Side-chain swaps in a minibinder against a Knr4/Smi1-like protein

The target is a Knr4/Smi1-like domain-containing protein from Actinomycetes, and the sequence used may be just one domain of it. The site spans a helix near its N-terminus, the stretch that follows and part of a later helix. All structures and binding changes here come from computation, not from lab measurement.

Target sequence: MAEAASWGEFFKIWQANQLVPIEPNRLTNSPVPERTRQFLSGVGLPIEAPLYVTFYHDERLLKPTVFKGDFYLLVGDDSGNLLGLRNDTGELWSIDGSLEQAWFVNSTLCNFILFLGLYEKHYCDLEKYIIARDAKALEEPGNWWSIIMEQMGYGFL

Starting binder, 82 residues: SKENLKKLKKYKEDSEKNPDNFLKNHADIVNAIVDLPVEDLDELAQIVYSMMTAKSKEEKIKINKKVLKFLDKMIKKLEALQ

Computed backbone of the complex, before any changes:
Amino acid sequence: MAEAASWGEFFKIWQANQLVPIEPNRLTNSPVPERTRQFLSGVGLPIEAPLYVTFYHDERLLKPTVFKGDFYLLVGDDSGNLLGLRNDTGELWSIDGSLEQAWFVNSTLCNFILFLGLYEKHYCDLEKYIIARDAKALEEPGNWWSIIMEQMGYGFL
Amino acid sequence: SKENLKKLKKYKEDSEKNPDNFLKNHADIVNAIVDLPVEDLDELAQIVYSMMTAKSKEEKIKINKKVLKFLDKMIKKLEALQ
């Protein structure tokens, strides 16, 4: 598996006023992996994001949510589905309440934020980059990034 | 640029006055040094993390010594590029 991007790479990709570090006392006793907690306090969450994504900076952040028997911690939404981290694994999933289905997004929150930043900068080989860093994101056609890659191929994005 | 150098000098003064000013200024500090090697931004992120996780005023004062040394180093790097 390729190594994760260094924290400094996020500052190169995102404008720094777009990343807000999260106070550690909001992360205390969270079941999210320690590496994700450290990322949230050292790098932070984007204030604005592309692809209709909103990250929560208020009390909704890391709010426990149960969907079809699985436990999630909310990080945002994509203007249709909630975005949640699975407890203990830290995988990011998209929760569609109307279809009663959850779709894989990324193995980590860090990867999601990295790929969103590269998308916004019009990185020319984004699909190949995703395959190299988080191939699971593109394994199924219903996966969040699979849908985005298809829409980019048709010029809709 | 000369604007970024002027900003860093101001942010160093702010941190000398009050250790809490570093986090208030951190985004602007990132922007002022964004063109330097990623290793400098990594160091900045680690100091941000340290300051965010500091549990006491005494701990913040210790970390602020690192802040001041870091800002001095960045100022010198930017001066060398002018």
């Amino acid at each position: 598996m390729a190594e994760a991007a260094s924290w400094g790479e996020f500052f190169k990709i995102w404008q720094a006023n777009q990343l807000v570090p999260i106070e550690p006392n909001r992360l205390t006793n969270s079941p999210v992996p320690e590496r994700t907690r450290q990322f949230l306090s050292g790098v932070g969450l984007p204030i604005e994001a592309p692809l209709y994504v909103t990250f929560y900076h208020d009390e909704r952040l890391l709010k426990p949510t149960v969907f079809k028997g699985d436990f999630y911690l909310l990080v945002g939404d994509d203007s249709g589905n909630l975005l949640g981290l699975r407890n203990d694994t830290g995988e990011l999933w998209s929760i569609d309440g109307s279809l009663e289905q959850a779709w894989f997004v990324n193995s980590t929150l860090c990867n999601f934020i990295l790929f969103l930043g590269l998308y916004e900068k019009h990185y020319c080989d984004l699909e190949k980059y995703i395959i190299a860093r988080d191939a699971k994101a593109l394994e199924e056609p219903g996966n969040w990034w699979s849908i985005i890659m298809e829409q980019m191929g048709y010029g809709f994005l | 640029s000369k604007e970024n150098l002027k900003k860093l000098k101001k942010y160093k003064e702010d941190s000398e006055k009050n250790p809490d000013n570093f986090l208030k200024n951190h985004a602007d500090i990132v922007n002022a040094i964004v063109d330097l090697p990623v290793e400098d931004l990594d160091e900045l992120a680690q100091i941000v993390y340290s300051m965010m996780t500091a549990k006491s005023k005494e701990e913040k004062i210790k970390i602020n010594k690192k802040v001041l040394k870091f800002l001095d180093k960045m100022i010198k790097k930017l001066e060398a590029l002018q």

The binder meets the site with helix 2, helix 3 and the loop between them. Helix 2 lies against target Phe11, Ala16, Asn17 and Pro21, and the loop backbone hydrogen-bonds to target Lys12. Helix 3 runs from target Ser6 and Trp7 past Gly42 to Pro24. Each design is made from the incumbent, the best so far, and compared with it.

The first swap is H26F in helix 2, where the binder's histidine packs against target Pro21. The variant is predicted to bind far more weakly than the incumbent. No reliable pose emerges, so contacts cannot explain the loss, and the starting design stays.

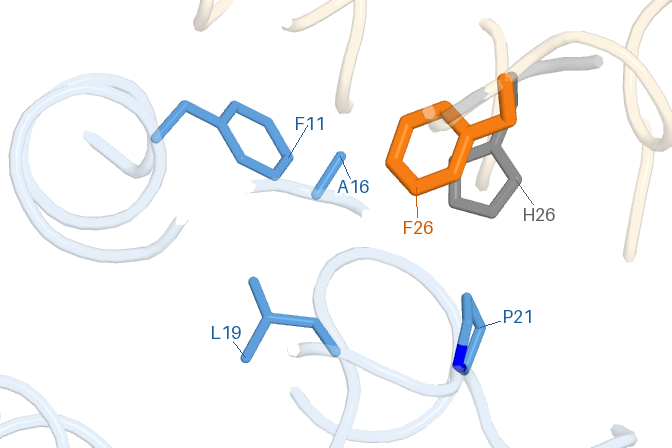
H26F near target Phe11, Ala16, Leu19 and Pro21, with the old side chain gray, the new one orange and target residues blue. Only one of the repeated predictions is pictured each time, with dashes for its possible hydrogen bonds; the description keeps to bonds found in a majority of the models.

Next come V48R and K57E. Binder Val48, in helix 3, only grazes target Pro21, Ser41 and Gly42, while Lys57, in helix 4, has no stable target contact. Applied to the incumbent, the pair is predicted to favor binding, and both swaps are carried forward. Arg48 packs against target Pro21 and hydrogen-bonds to the Gly42 backbone, while Glu57 stays off the interface. The arginine's reach is the likelier cause, though it is not tested alone. Elsewhere, binder His26 trades target Pro21 for Phe11, binder Leu41 loses target Phe11, and binder Met52 loses target Glu23.

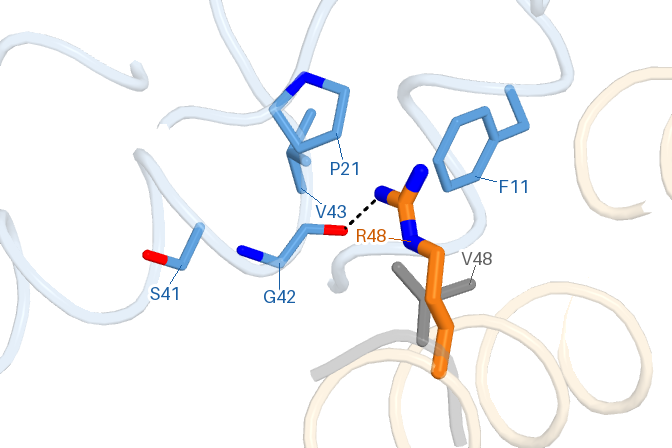
V48R with target Phe11, Pro21, Ser41, Gly42 and Val43.

V30K and D42Y follow. Binder Val30, in helix 2, rests on target Phe11 and Ala16, and Asp42, in helix 3, hydrogen-bonds to the backbone of target Trp7 and Gly8. The computed verdict is strongly detrimental. The binder finds no convincing placement. A charge on a nonpolar patch and a bulky ring replacing the carboxylate could each be responsible.

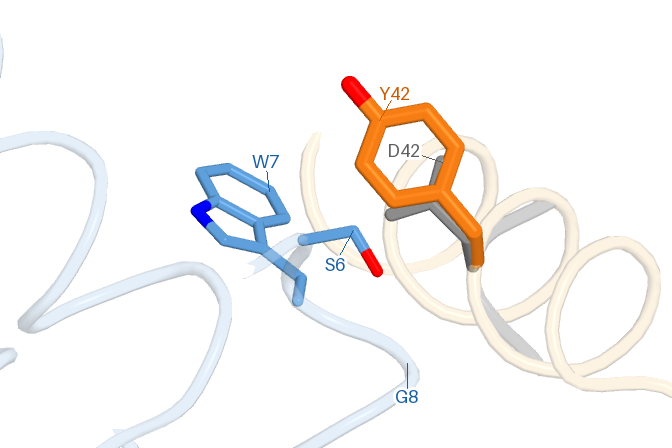
D42Y by target Ser6, Trp7 and Gly8, with the variant laid onto the earlier design's pose.

Another design combines N31M and L36Q. Binder Asn31 brushes target Ala16, and Leu36, in the loop, bonds through its backbone to target Lys12. This variant is expected to bind much more weakly than the incumbent. Met31 packs against target Gln15 and Gln36 keeps the backbone bond, so the contacts show no obvious fault. Perhaps the leucine's nonpolar bulk helps support the loop.

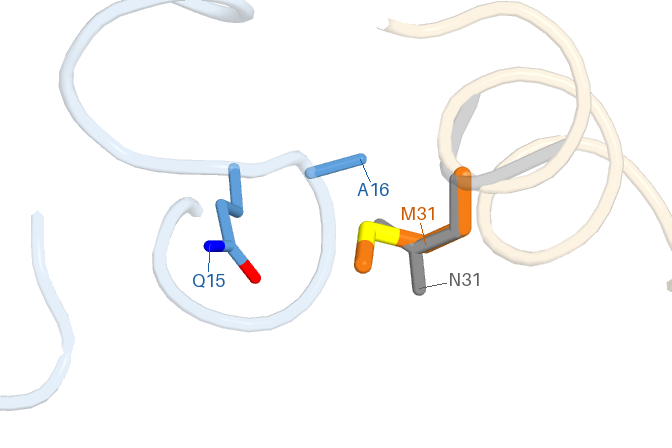
N31M with target Gln15 and Ala16.

M52K is paired with E58D. Binder Met52, in helix 3, covers target Pro21, Pro24 and Ser41, and Glu58, in helix 4, makes no lasting target contact. In the model, the swaps strongly disfavor binding. Lys52 forms a salt bridge with target Glu23 but gives up the packing, and Asp58 remains uninvolved. An exposed ion pair is probably poor compensation for uncovering the prolines.

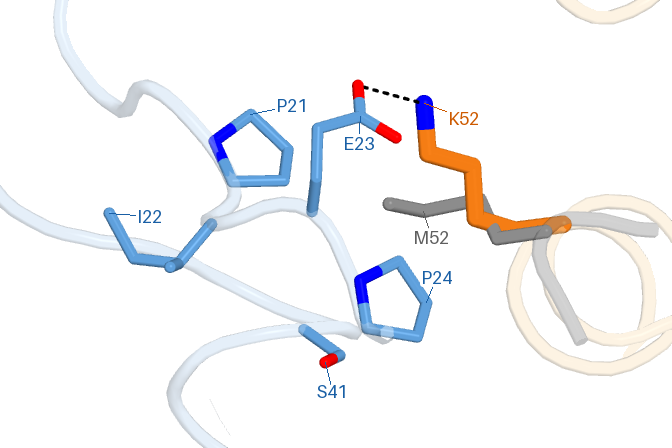
M52K with target Pro21, Ile22, Glu23, Pro24 and Ser41.

D42N alone replaces the binder carboxylate that bonds to the backbone of target Trp7 and Gly8. The predicted effect is severely detrimental. The binder adopts a different pose, with Asn42 against target Pro24 and hydrogen-bonded to Ser41. Asparagine is nearly the same size, so charge probably matters. Target Trp7 and Gly8 begin a helix, where free backbone NH groups suit a negatively charged acceptor.

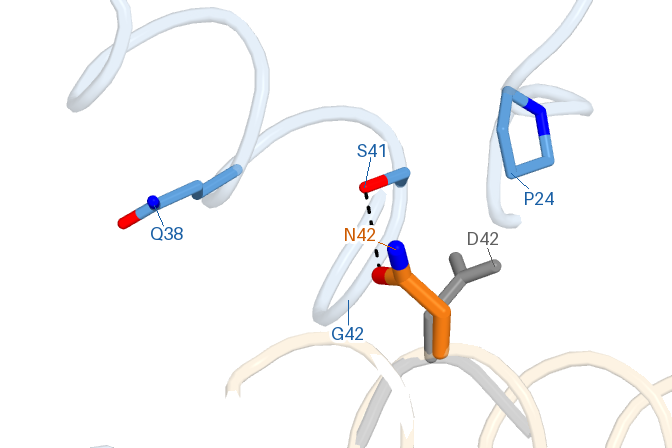
D42N by target Pro24, Gln38, Ser41 and Gly42, with the old binder laid onto the new pose.

P37Q changes a binder loop proline that has only marginal contact with target Lys12. The variant is predicted to bind more weakly than the incumbent. Gln37 is just as peripheral, so the contacts do not account for this. Proline may help by stiffening the loop.

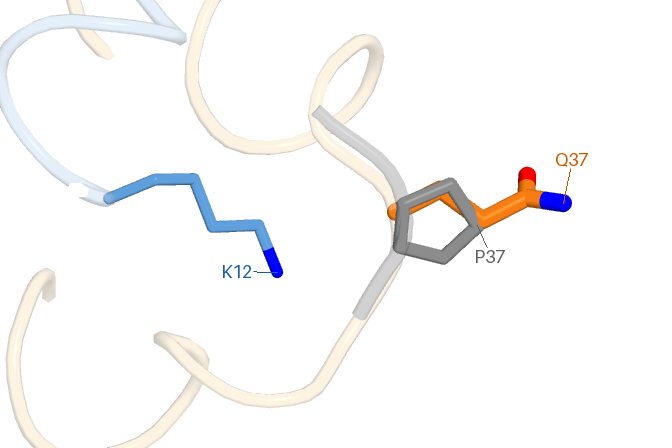
P37Q with target Lys12.

A45S adds a hydroxyl in binder helix 3, where the alanine sits against target Trp7 and Phe11. The swap is computed to disfavor binding heavily. Ser45 keeps target Trp7 but loses Phe11, and binder Gln46 also comes off target Trp7. The two aromatic rings likely offer a hydroxyl little to make up for the water it sheds.

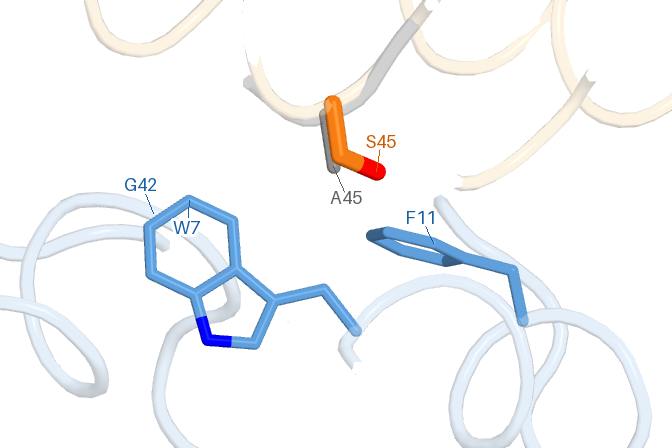
A45S with target Trp7, Phe11 and Gly42.

V30M and L41F enlarge two nonpolar binder residues. Val30 touches target Phe11 and Ala16, and Leu41, in helix 3, touches target Gly8 and Lys12. The modelled verdict is strongly detrimental. No dependable pose is found. Crowding against the target helix is plausible, but cannot be assigned to either swap.

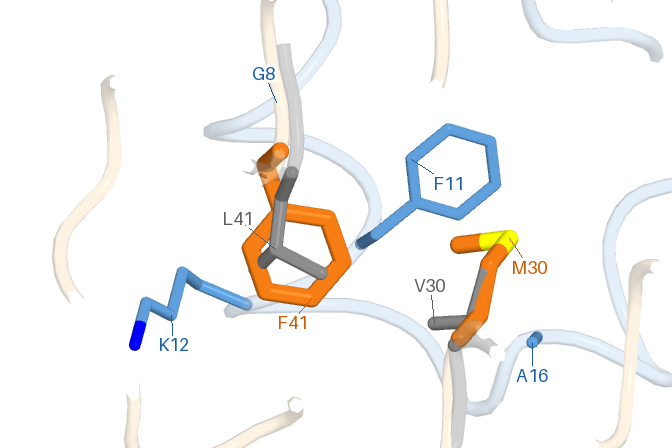
L41F and V30M by target Gly8, Phe11, Lys12 and Ala16, with the variant laid onto the earlier design's pose.

N31D and L36N alter the binder asparagine that skims target Ala16 and the leucine whose backbone bonds to target Lys12. Much weaker binding than the incumbent's is expected. The pose shifts, leaving Asp31 faintly touching target Ala5 and Gly8, and Asn36 without a stable contact. Binder Ala27, Val38 and Leu41 lose target Ala16, Glu9 and Lys12, respectively. A polar residue at binder position 36 is again a suspect.

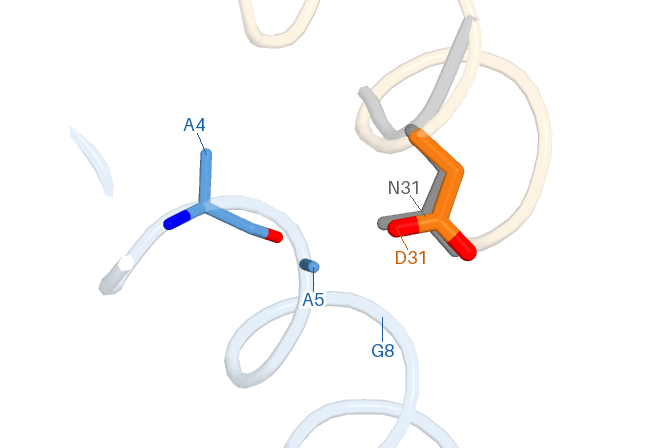
N31D by target Ala4, Ala5 and Gly8, with the old binder laid onto the new pose.

N31D is then tried with Q46V. Binder Asn31 lightly touches target Ala16, and Gln46, in helix 3, packs against target Trp7. Applied to the incumbent, the pair is predicted to be binding-neutral, and it is not kept. Asp31 still skims target Ala16, and Val46 only grazes Trp7. Both positions appear peripheral, which points toward L36N as the trouble in the previous design.

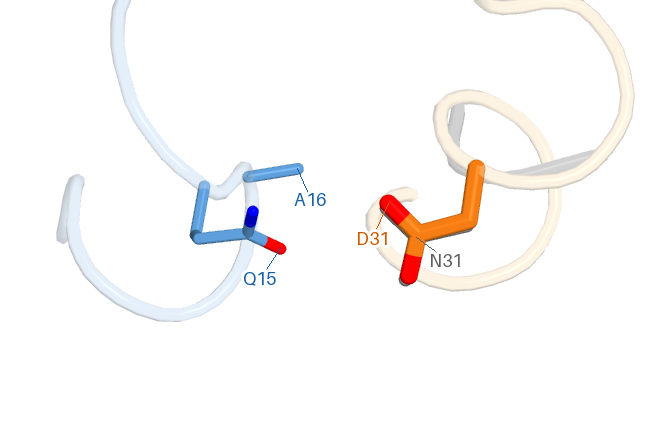
N31D with target Gln15 and Ala16.

S50D and M52F both fall in binder helix 3. Ser50 has no stable target contact, and Met52 lies over target Pro21, Pro24 and Ser41. The computed verdict is beneficial, and this design becomes the incumbent. Phe52 keeps the methionine's partners and adds target Ile22 and Glu23. Asp50 stays clear of the target, and binder Gln46 loses target Trp7. A flat ring suits a proline-rich surface and probably explains the gain, although the swaps are not separated.

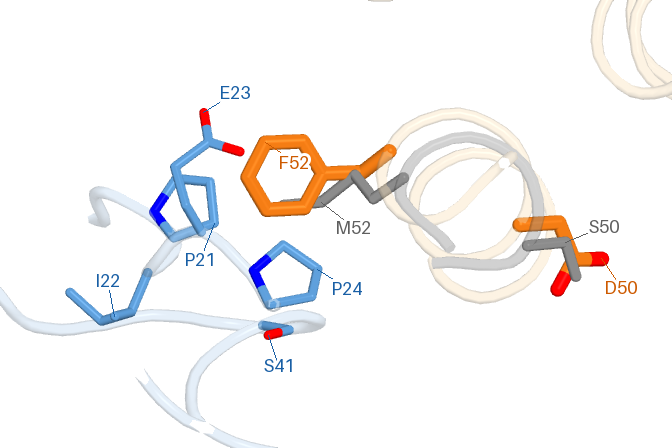
M52F and S50D with target Pro21, Ile22, Glu23, Pro24 and Ser41.

V34G is combined with L41F. The backbone of binder Val34, in the loop, bonds to target Lys12, and Leu41 packs against target Gly8 and Lys12. The variant is expected to bind far more weakly than the incumbent. Gly34 retains the bond, and both Phe41 and binder Arg48 pick up target Phe11, so lost contacts are not the explanation. Glycine may loosen the loop, or the ring may fit poorly, as both designs carrying L41F suggest.

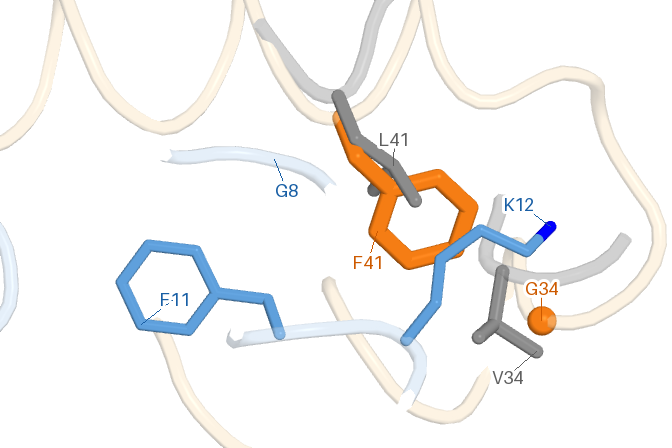
L41F and V34G with target Gly8, Phe11 and Lys12.

Next are V34I and F52K. Binder Val34 bonds through its backbone to target Lys12, and Phe52 spans target Pro21 through Pro24, plus Ser41. The pair is modelled as strongly disfavoring binding. Ile34 keeps the bond and also packs against target Lys12, while Lys52 has only a salt bridge to target Glu23. This echoes M52K and suggests that position 52 needs broad packing more than a matching charge.

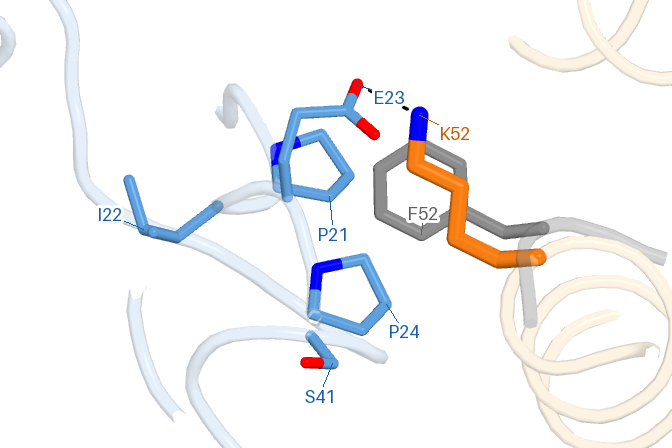
F52K with target Pro21, Ile22, Glu23, Pro24 and Ser41.

H26F returns, now in a binder whose His26 packs against target Phe11. The predicted verdict is beneficial, and the swap joins the incumbent. Phe26 stays on target Phe11, where a less polar ring likely makes a better partner. The same swap fared very badly in the starting design, where the histidine lay against target Pro21, so its value appears to depend on the changes made since.

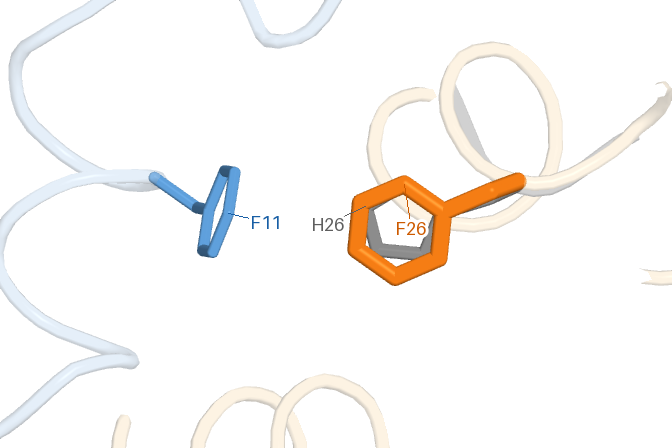
H26F with target Phe11.

A27P and L36F come together. Binder Ala27, in helix 2, packs against target Ala16 and Asn17, and the Leu36 backbone bonds to target Lys12. Binding is expected to be on par with the incumbent, which stays. Pro27 and Phe36 preserve those contacts. Tolerance of phenylalanine, after the losses in designs with glutamine and asparagine, fits a preference for nonpolar bulk at position 36.

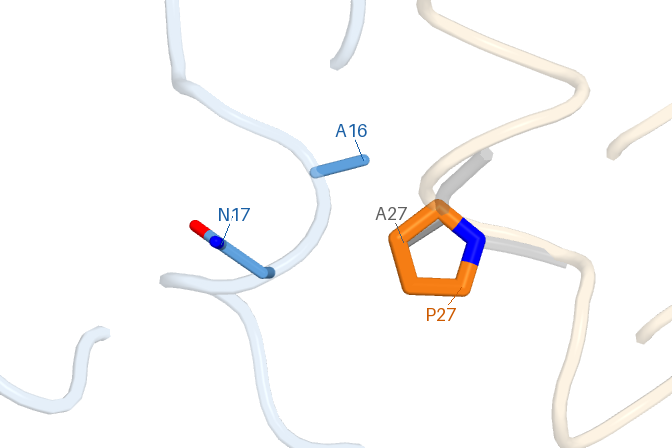
A27P with target Ala16 and Asn17.

A27D and D42G act on separate binder helices. Ala27 touches target Ala16 and Asn17, while Asp42 now hydrogen-bonds to target Ser6 and the Gly8 backbone. Applied to the incumbent, the swaps are computed to disfavor binding sharply. The model cannot settle on a pose. Given D42N, losing the carboxylate may be enough, although the new charge at position 27 could contribute.

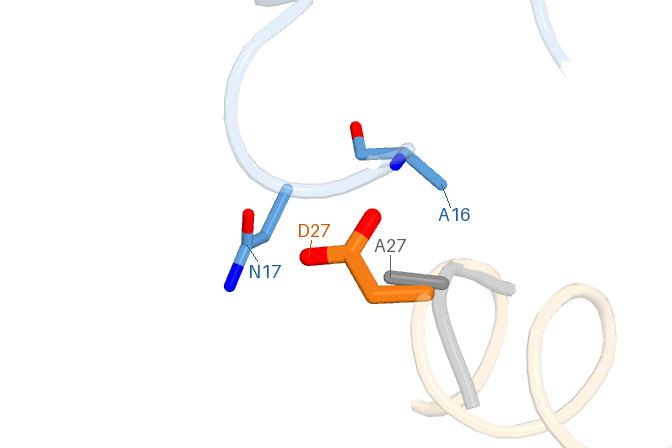
A27D by target Ala16 and Asn17, with the variant laid onto the earlier design's pose.

D35F is paired with A45D. Binder Asp35, in the loop, just brushes target Lys12, and Ala45 sits against target Trp7 and Phe11. The predicted verdict is strongly detrimental. Phe35 remains marginal, Asp45 still meets both rings, and binder Val38 loses target Lys12. A charge pressed against aromatic side chains is the likelier problem, in keeping with A45S.

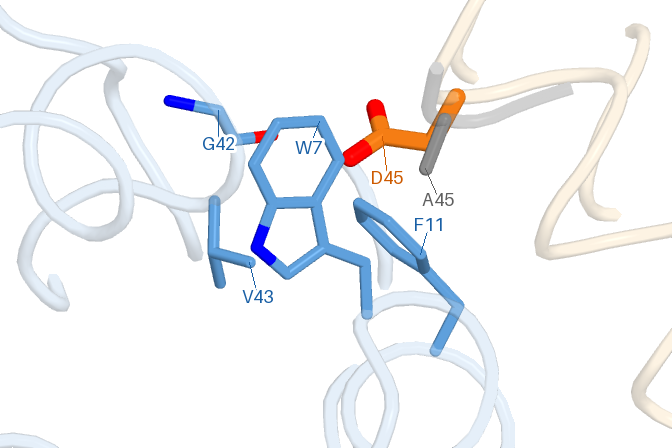
A45D with target Trp7, Phe11, Gly42 and Val43.

D35Q removes the charge from the binder aspartate that skims target Lys12. The variant is predicted to bind about as well as the incumbent, and it is not adopted. Gln35 makes the same faint contact, so the charge at this position seems to contribute little.

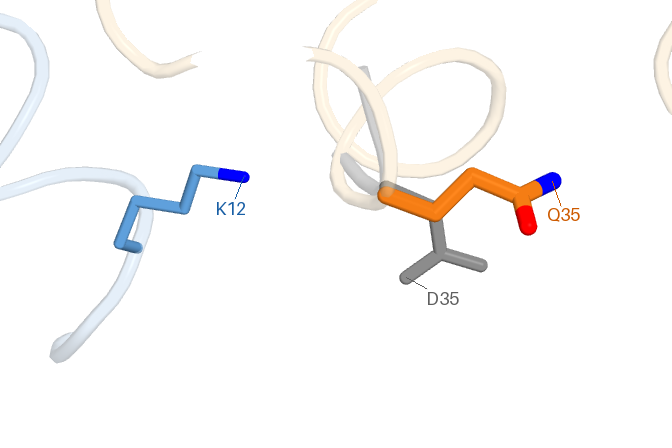
D35Q with target Lys12.

The best design overall carries H26F, V48R, S50D, M52F and K57E. It is predicted to bind far better than the start, and its interface is modelled with confidence.

Final sequence: SKENLKKLKKYKEDSEKNPDNFLKNFADIVNAIVDLPVEDLDELAQIRYDMFTAKSEEEKIKINKKVLKFLDKMIKKLEALQ

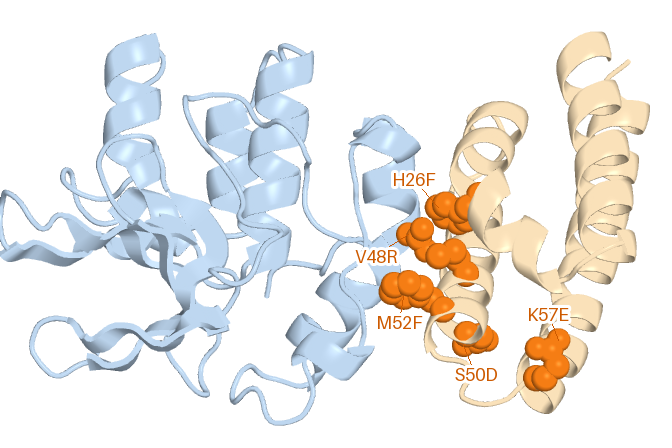
The final complex, with the target pale blue, the binder pale orange and side chains that differ from the start as orange spheres.

For this target, the predictions favor nonpolar packing held in register by a few hydrogen bonds. In binder helix 3, they favor aspartate at 42 facing target Ser6 and Gly8, and a small nonpolar alanine at 45 against target Trp7 and Phe11. Arginine at 48 reaching the target Gly42 backbone and phenylalanine at 52 over target Pro21 through Pro24 are also favored, though each arrives with a second swap. In that setting, phenylalanine at binder position 26 suits target Phe11. Binder Val38, Tyr49 and Thr53 also pack at the interface but are never varied.

The binder loop holds target Lys12 through the backbone at 34 and 36, and appears to prefer a nonpolar side chain at 36 and proline at 37. Positions 31, 35 and 46 tolerate some change. The predictions argue against replacing binder Asp42, adding polarity at 45 or trading the packing at 52 for a salt bridge. Less certainly, since the evidence comes from paired swaps, they discourage larger residues at 30 and 41, glycine at 34 and polar residues at 36.